Engineer: The target is a PF0610-like rubredoxin-like zinc beta-ribbon domain-containing protein from a Candidatus Lokiarchaeota archaeon, possibly just one domain of it: MNEFNKWKTRRERLLEILEIDGKIDDLKIIMREMEYPSKKSLILDIAHIAKSLVYKGKKIFVVPSSCGLCEYIFKQKGFKLKIPSKCPKCKGERILWPSIKIGE

The starting design is an 85-residue minibinder: NERARRSRAFRRMFKRLKRLLEREFERLGEEGDALEDEMDTIEDQIEYLRDENGGELLPADERELERRIRRFMRKFDRAMARAAQ

This is the structural model for those sequences.
Amino acid sequence: MNEFNKWKTRRERLLEILEIDGKIDDLKIIMREMEYPSKKSLILDIAHIAKSLVYKGKKIFVVPSSCGLCEYIFKQKGFKLKIPSKCPKCKGERILWPSIKIGE
Amino acid sequence: NERARRSRAFRRMFKRLKRLLEREFERLGEEGDALEDEMDTIEDQIEYLRDENGGELLPADERELERRIRRFMRKFDRAMARAAQ
Repeated sequence: MNEFNKWKTRRERLLEILEIDGKIDDLKIIMREMEYPSKKSLILDIAHIAKSLVYKGKKIFVVPSSCGLCEYIFKQKGFKLKIPSKCPKCKGERILWPSIKIGE
Repeated sequence: NERARRSRAFRRMFKRLKRLLEREFERLGEEGDALEDEMDTIEDQIEYLRDENGGELLPADERELERRIRRFMRKFDRAMARAAQ
């Protein structure tokens, strides 16, 4: 059991990527490549990572999602990540996913 | 300022409804994820319509949102009934 605990979890690998690169520009690619089963599971891991980073004196900043058709910019509150599926202005479903970065 | 107060109450009512249903969305699996996404879409619509009118919902918009929420609740009720079988 202790040897198995040395293996990194998916959340730990995501944190490592964020710490090394300082940002993740394309959360769609991350979801696919790291095999997250849903947007919800990815959002949950990012929320946990945000808490871990506060302990290290760091913060996550979110570049909000936007509509790819009418350019509406979704509201973003702190590090709470939302990945919308439909624009409230034009009702379009071409959504540009948010990105994240860390800072102090 | 009566309309602004009603608009904030409408938004709070919807947020409360979302919290009440969250456990059931988890129990419903993929169907629950789709329903939760639909609730998030309605929430975004509420915020957009309020922003367009200085923090207030126009009465016509409020009526339309209420119709959407009722349709959503019927979908939710059907999903719960299927899960109970």

Where do they meet?

Analyst: The binder's second helix lies against a lysine-rich surface, mostly loops. Binder Glu36, Asp37, Asp44 and Asp51 form salt bridges with target Lys40, Lys39, Lys82 and Lys75, respectively. Binder Tyr48 rests against target Tyr72, Pro88 and Lys89. All structures and binding effects here are computed estimates that experiments would have to confirm.

Engineer: Call the best design so far the parent sequence. Does a mutant with D37E, Q45E and D51H outperform it?

Analyst: No, it is predicted to underperform. Binder Glu37 keeps the bridge to target Lys39 but loses the hydrogen bond to Ser85. Binder Glu45, lacking glutamine's amide donor, gives up a hydrogen bond to the target's Pro88 backbone, and His51 only grazes target Lys75. Any of these losses could contribute.

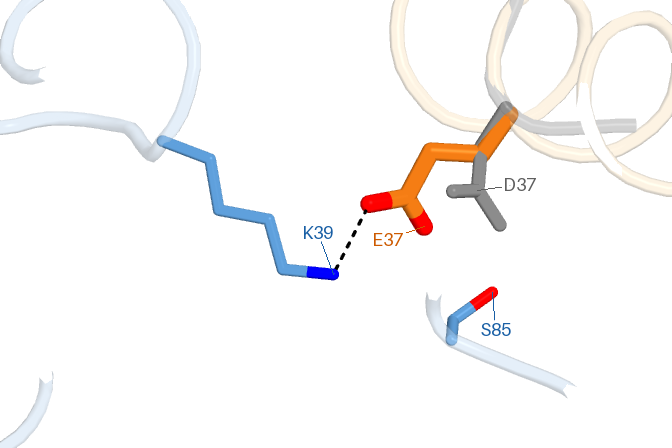
D37E beside target Lys39 and Ser85, with the old side chain gray, the new one orange and target residues blue. These views use one predicted model apiece and draw its polar contacts as dashes; the text goes by what most predictions agree on, which may be fewer bonds.

Engineer: How do D33E, D44Y, Y48W and D51W change affinity?

Analyst: They probably lower it sharply. No reliable pose emerges, so the new contacts are unknown. Bulky rings replace the acids that paired with target Lys82 and Lys75, which may cost both attraction and fit.

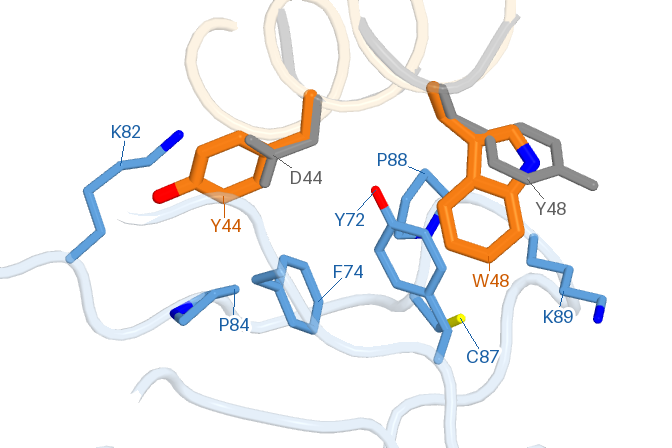
D44Y and Y48W overlaid on the parent's pose, near target Tyr72, Phe74, Lys82 and Pro88.

Engineer: Is binding worse or better with D33E, E36R, D37Q and Q45L?

Analyst: Much worse in the prediction, with no trustworthy placement. The binder's acidic partners for target Lys40 and Lys39 become positive and neutral, respectively, which plausibly suits these lysines poorly.

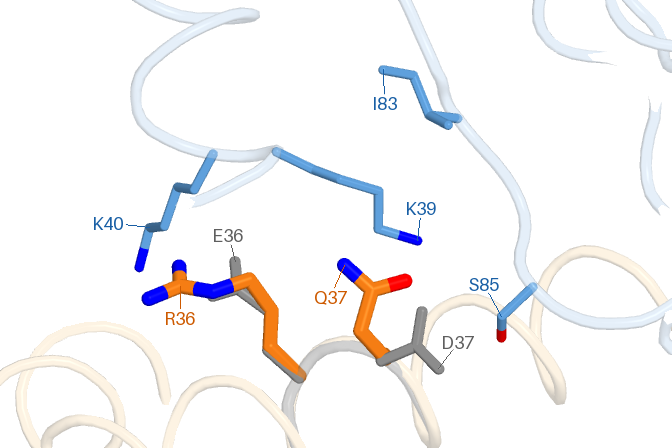
D37Q and E36R overlaid on the parent's pose, near target Lys39, Lys40 and Ser85.

Engineer: Would it be correct to say that K15E, T41N and E47D improve on the parent sequence?

Analyst: Yes, this mutant is predicted to outperform it. K15E removes a positive charge near target Lys77, likely easing repulsion. Binder Asn41 hydrogen-bonds to target Ser85, where threonine leaned on Lys86. Neither Glu15 nor Asp47 on the binder makes a lasting contact. The credit cannot be divided, and all three substitutions enter the parent sequence.

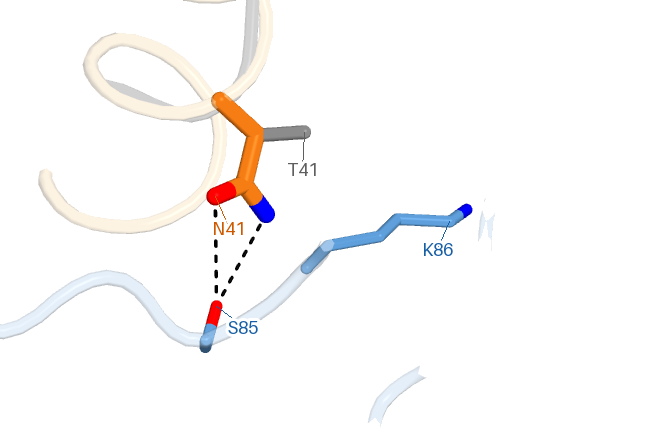
T41N beside target Ser85 and Lys86.

Engineer: What do N41L, D44T and Q45M do to affinity?

Analyst: They probably reduce it greatly, and the pose is uncertain. In the parent sequence, these positions bond to target Ser85, Lys82 and the Pro88 backbone. Leucine and methionine cannot make comparable hydrogen bonds, and threonine has no charge, so the combined loss may be too much.

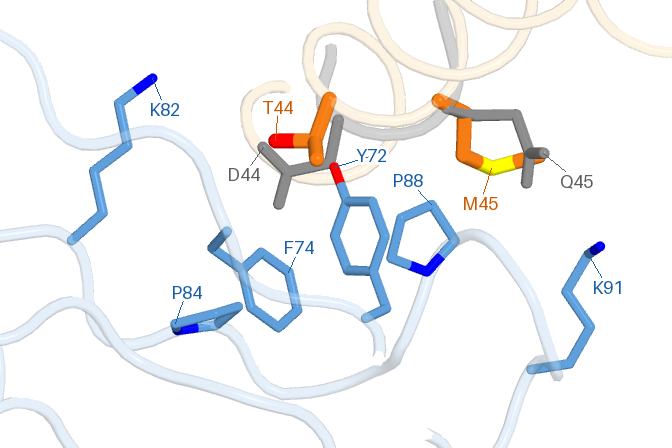
D44T and Q45M near target Phe74, Lys82 and Pro88.

Engineer: Is binding better or worse with E15K, E26A, D44F and A81E?

Analyst: Far worse, as modelled. Binder Phe44 lies against target Phe74, Lys82, Pro84 and Pro88, while binder Asp40 takes over the bridge to Lys82. Binder Lys18 now sits near that same lysine, and the other substituted positions make no stable contact. The added positive charge and repulsion may outweigh the extra packing.

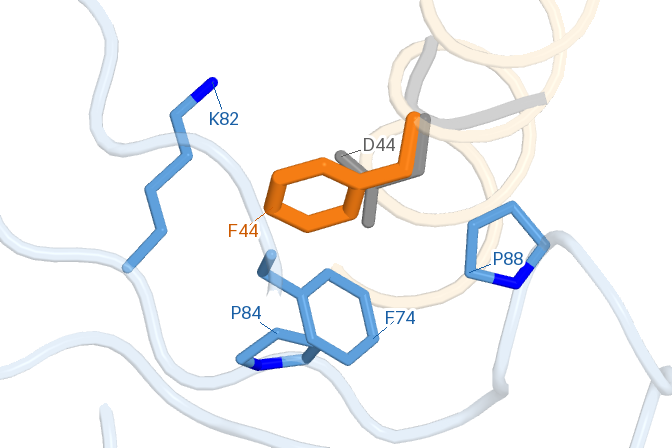
D44F among target Phe74, Lys82, Pro84 and Pro88.

Engineer: Does a mutant with E43Y, D44V and Q45Y beat the parent sequence?

Analyst: No, it is predicted to fall far short, without a dependable pose. The binder loses acids near target Lys77 and Lys82, and the new rings may be hard to accommodate.

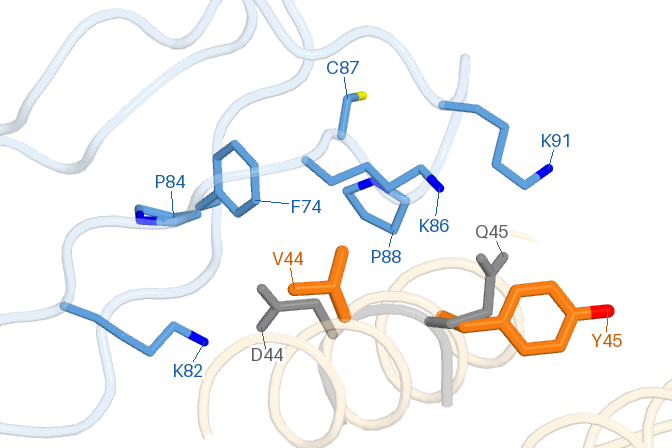
D44V and Q45Y overlaid on the parent's pose, near target Phe74, Lys82 and Pro88.

Engineer: How does affinity respond to D37G, D44E and Y48V?

Analyst: It probably drops steeply, and the complex cannot be modelled with confidence. Glycine removes the binder's partner for target Lys39 and tends to destabilize helices. Valine likely cannot reach across target Tyr72, Pro88 and Lys89 as tyrosine does. Keeping a negative charge at binder position 44 does not rescue the combination.

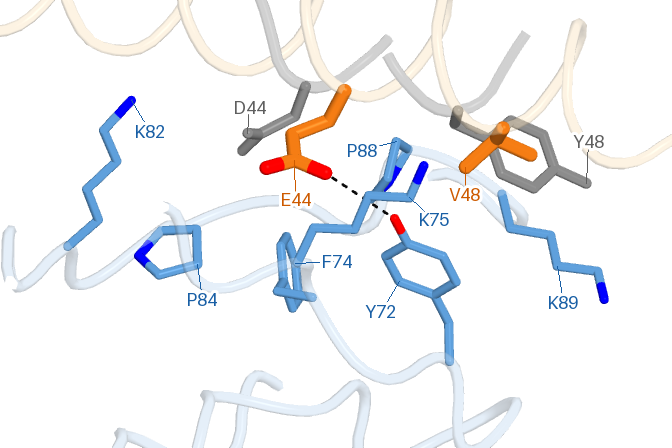
D44E and Y48V near target Tyr72, Phe74, Lys82 and Pro88.

Engineer: Worse or better with R11Q, E36R, D37E and Q45N?

Analyst: Predicted binding is much worse. Binder Arg36 faces target Lys40 with a like charge where there was a salt bridge, a plausible cause. Binder Asn41 also lets go of target Ser85. Yet binder Glu37 keeps its hold on target Lys39 and Ser85, Asn45 bonds to target Lys91 instead of the Pro88 backbone, and Gln11 relieves the repulsion with target Lys77.

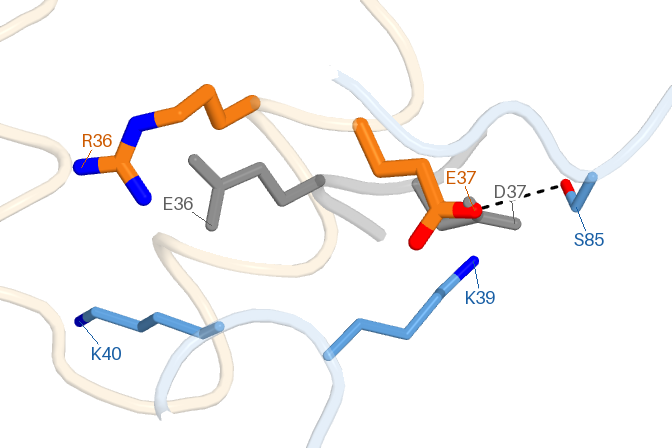
D37E and E36R beside target Lys39, Lys40 and Ser85.

Engineer: Do E15M, D33N, N41D and Y48F outperform the parent sequence?

Analyst: No, they underperform by a wide computed margin. Binder Phe48 retains tyrosine's packing partners, and Asp41 bonds to the target backbone at Ser85 and Lys86. However, binder Asp37 loses target Ser85, and binder Gln45 leaves target Pro88. With new salt bridges appearing elsewhere, the contacts do not readily explain so large a drop.

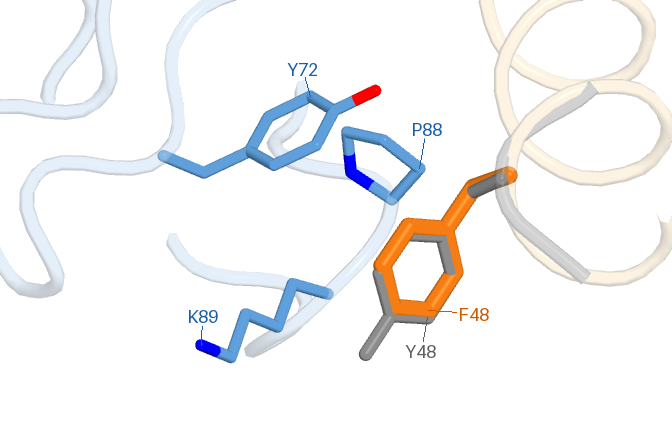
Y48F against target Tyr72, Pro88 and Lys89.

Engineer: How do R11Q, E36Y and D44M affect affinity?

Analyst: They probably lower it. Binder Tyr36 trades the salt bridge with target Lys40 for packing and a hydrogen bond. Binder Met44 touches target Phe74, Lys82 and Pro84, but loses Pro88 and the charge pairing with Lys82. Gains elsewhere, including binder Phe25 against target Lys40, apparently do not compensate.

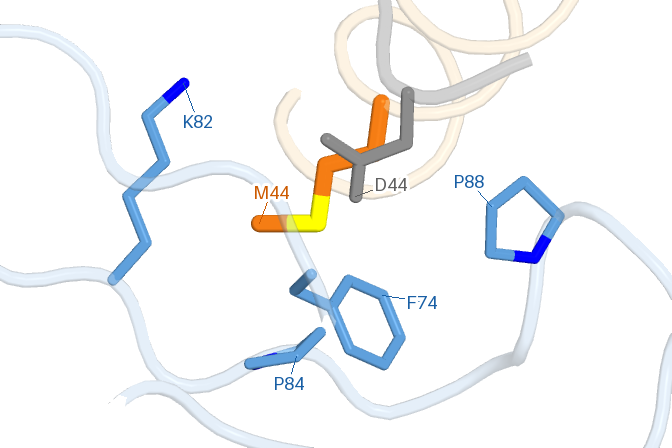
D44M near target Phe74, Lys82, Pro84 and Pro88.

Engineer: Is binding worse or better with D33P, N41H and Q45M?

Analyst: Neither; the prediction is about unchanged, so the parent sequence stays. Binder His41 exchanges the hydrogen bond to target Ser85 for packing on Lys86 and Pro88. Binder Met45 still touches target Pro88 without bonding to its backbone, and Pro33 makes no lasting contact. Packing may offset the lost bonds, so neither looks indispensable.

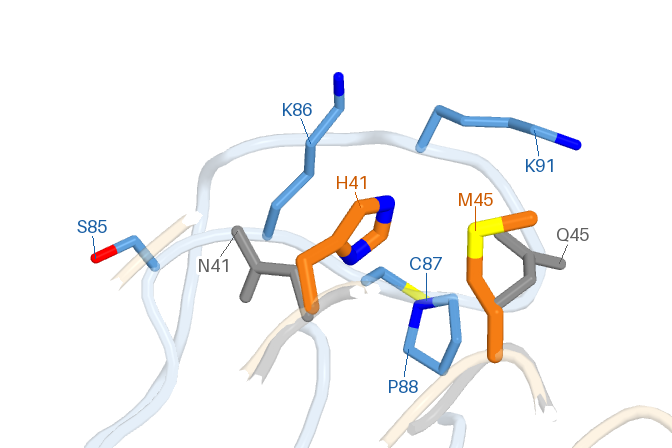
N41H and Q45M near target Ser85, Lys86 and Pro88.

Engineer: Is a mutant with E43R, Q45L, Y48L and D51H stronger than the parent sequence?

Analyst: No, it is expected to be far weaker, and no convincing pose is found. It puts a positive charge near target Lys77, removes the acid paired with Lys75 and gives up the ring against Pro88. Each is a possible liability.

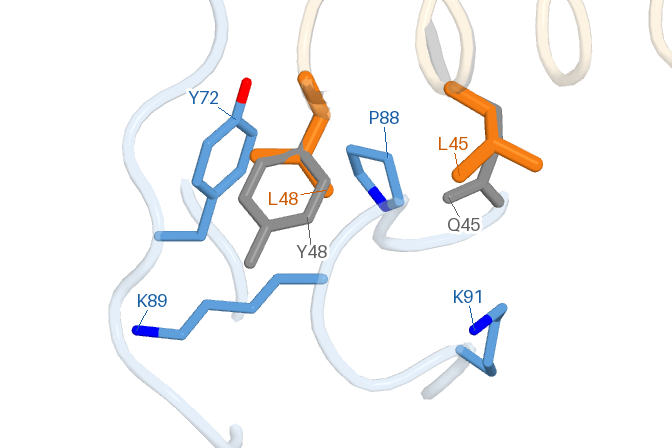
Y48L and Q45L overlaid on the parent's pose, near target Tyr72, Pro88 and Lys89.

Engineer: What happens to affinity with E15K, E36Q, Y48F and D51N?

Analyst: It probably falls a long way. Binder Gln36 and Asn51 lose the bridges to target Lys40 and Lys75, and binder Lys15 again sits near target Lys77, so poorer charge matching is a likely cause. Binder Phe48 keeps its packing, but Gln45 leaves target Pro88, as in the earlier Y48F mutant. That hints at an indirect role for the tyrosine hydroxyl.

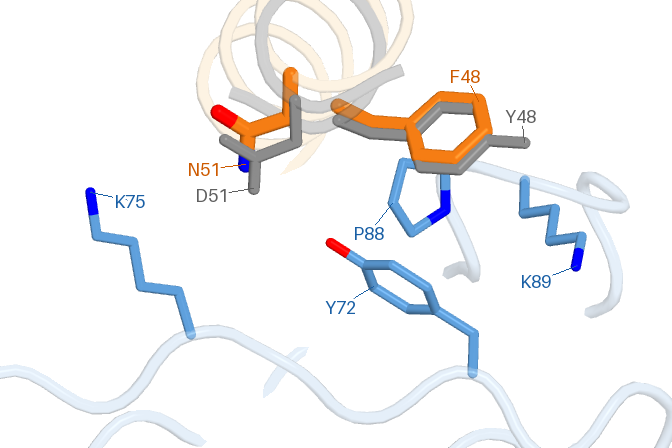
Y48F and D51N near target Tyr72, Lys75, Pro88 and Lys89.

Engineer: Better or worse with E26L, D37N and Y48I?

Analyst: Far worse by prediction, with the placement unresolved. Binder Asn37 cannot form a salt bridge with target Lys39, and isoleucine lacks tyrosine's flat face for target Pro88. Binder Glu26 only brushed target Lys40, though its charge may have helped too.

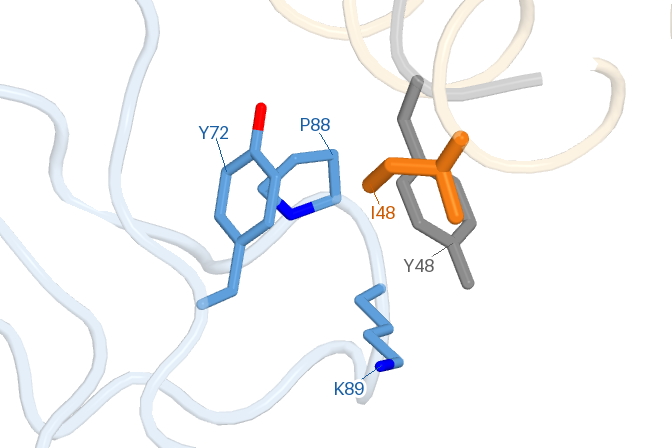
Y48I near target Tyr72, Pro88 and Lys89.

Engineer: Does a mutant with E22D, E36M, D40W and D44A outperform the parent sequence?

Analyst: Yes, it is predicted to, with a shifted pose, and it becomes the parent sequence. Binder Asp40 had no stable contact, whereas Trp40 spreads across target Lys39, Ile43, Lys82, Ile83 and Pro84. Binder Ala44 gives up the bridge to Lys82 but still touches target Phe74 and Pro88, and its small size may make room for the shift.

Binder Asp22 takes over the bridge to target Lys40, while Met36 and Phe25 pack against that lysine, whose side chain is largely hydrocarbon. Binder Asn41 gains bonds to the target's Ser85 and Lys86 backbone, as Gln45 loses its bond to Pro88. The tryptophan is an attractive explanation, but no mutant isolates it.

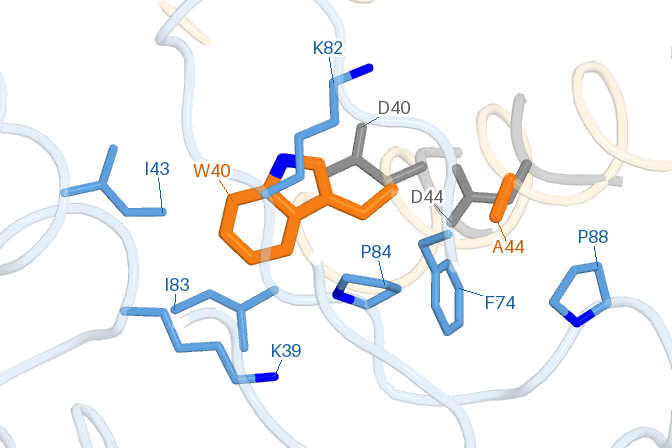
D40W and D44A among target Lys39, Ile43, Phe74, Lys82, Ile83, Pro84 and Pro88.

Engineer: Which design is best overall?

Analyst: That last mutant, which is predicted to bind better than the start and has a confidently modelled interface. It carries K15E, E22D, E36M, D40W, T41N, D44A and E47D.

Its sequence is: NERARRSRAFRRMFERLKRLLDREFERLGEEGDALMDEMWNIEAQIDYLRDENGGELLPADERELERRIRRFMRKFDRAMARAAQ

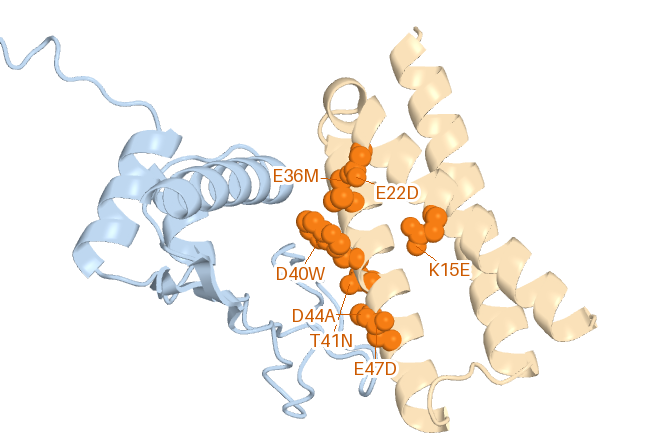
The final complex, with the target pale blue, the binder pale orange and side chains that differ from the start as orange spheres.

Engineer: What does this target want from a binder?

Analyst: The predictions favor acids around a packed center. Binder Asp22, Asp37, Glu43, Asp47 and Asp51 pair with target Lys40, Lys39, Lys82, Lys77 and Lys75, respectively. Between them, the binder's favored arrangement is a large aromatic at 40, a small residue at 44 alongside it, and tyrosine at 48. Asparagine at 41 bonds to the target loop, and nonpolar side chains at 25 and 36 cover target Lys40. Binder position 45 appears more forgiving.

The predictions disfavor positive charge near the target's lysines, and removing a lysine's acidic partner without supplying another. Every mutant replacing binder Asp37, Tyr48 or Asp51 fares worse, as does every one with a substitution larger than alanine at 44. Since substitutions always come in groups, these preferences remain inferences.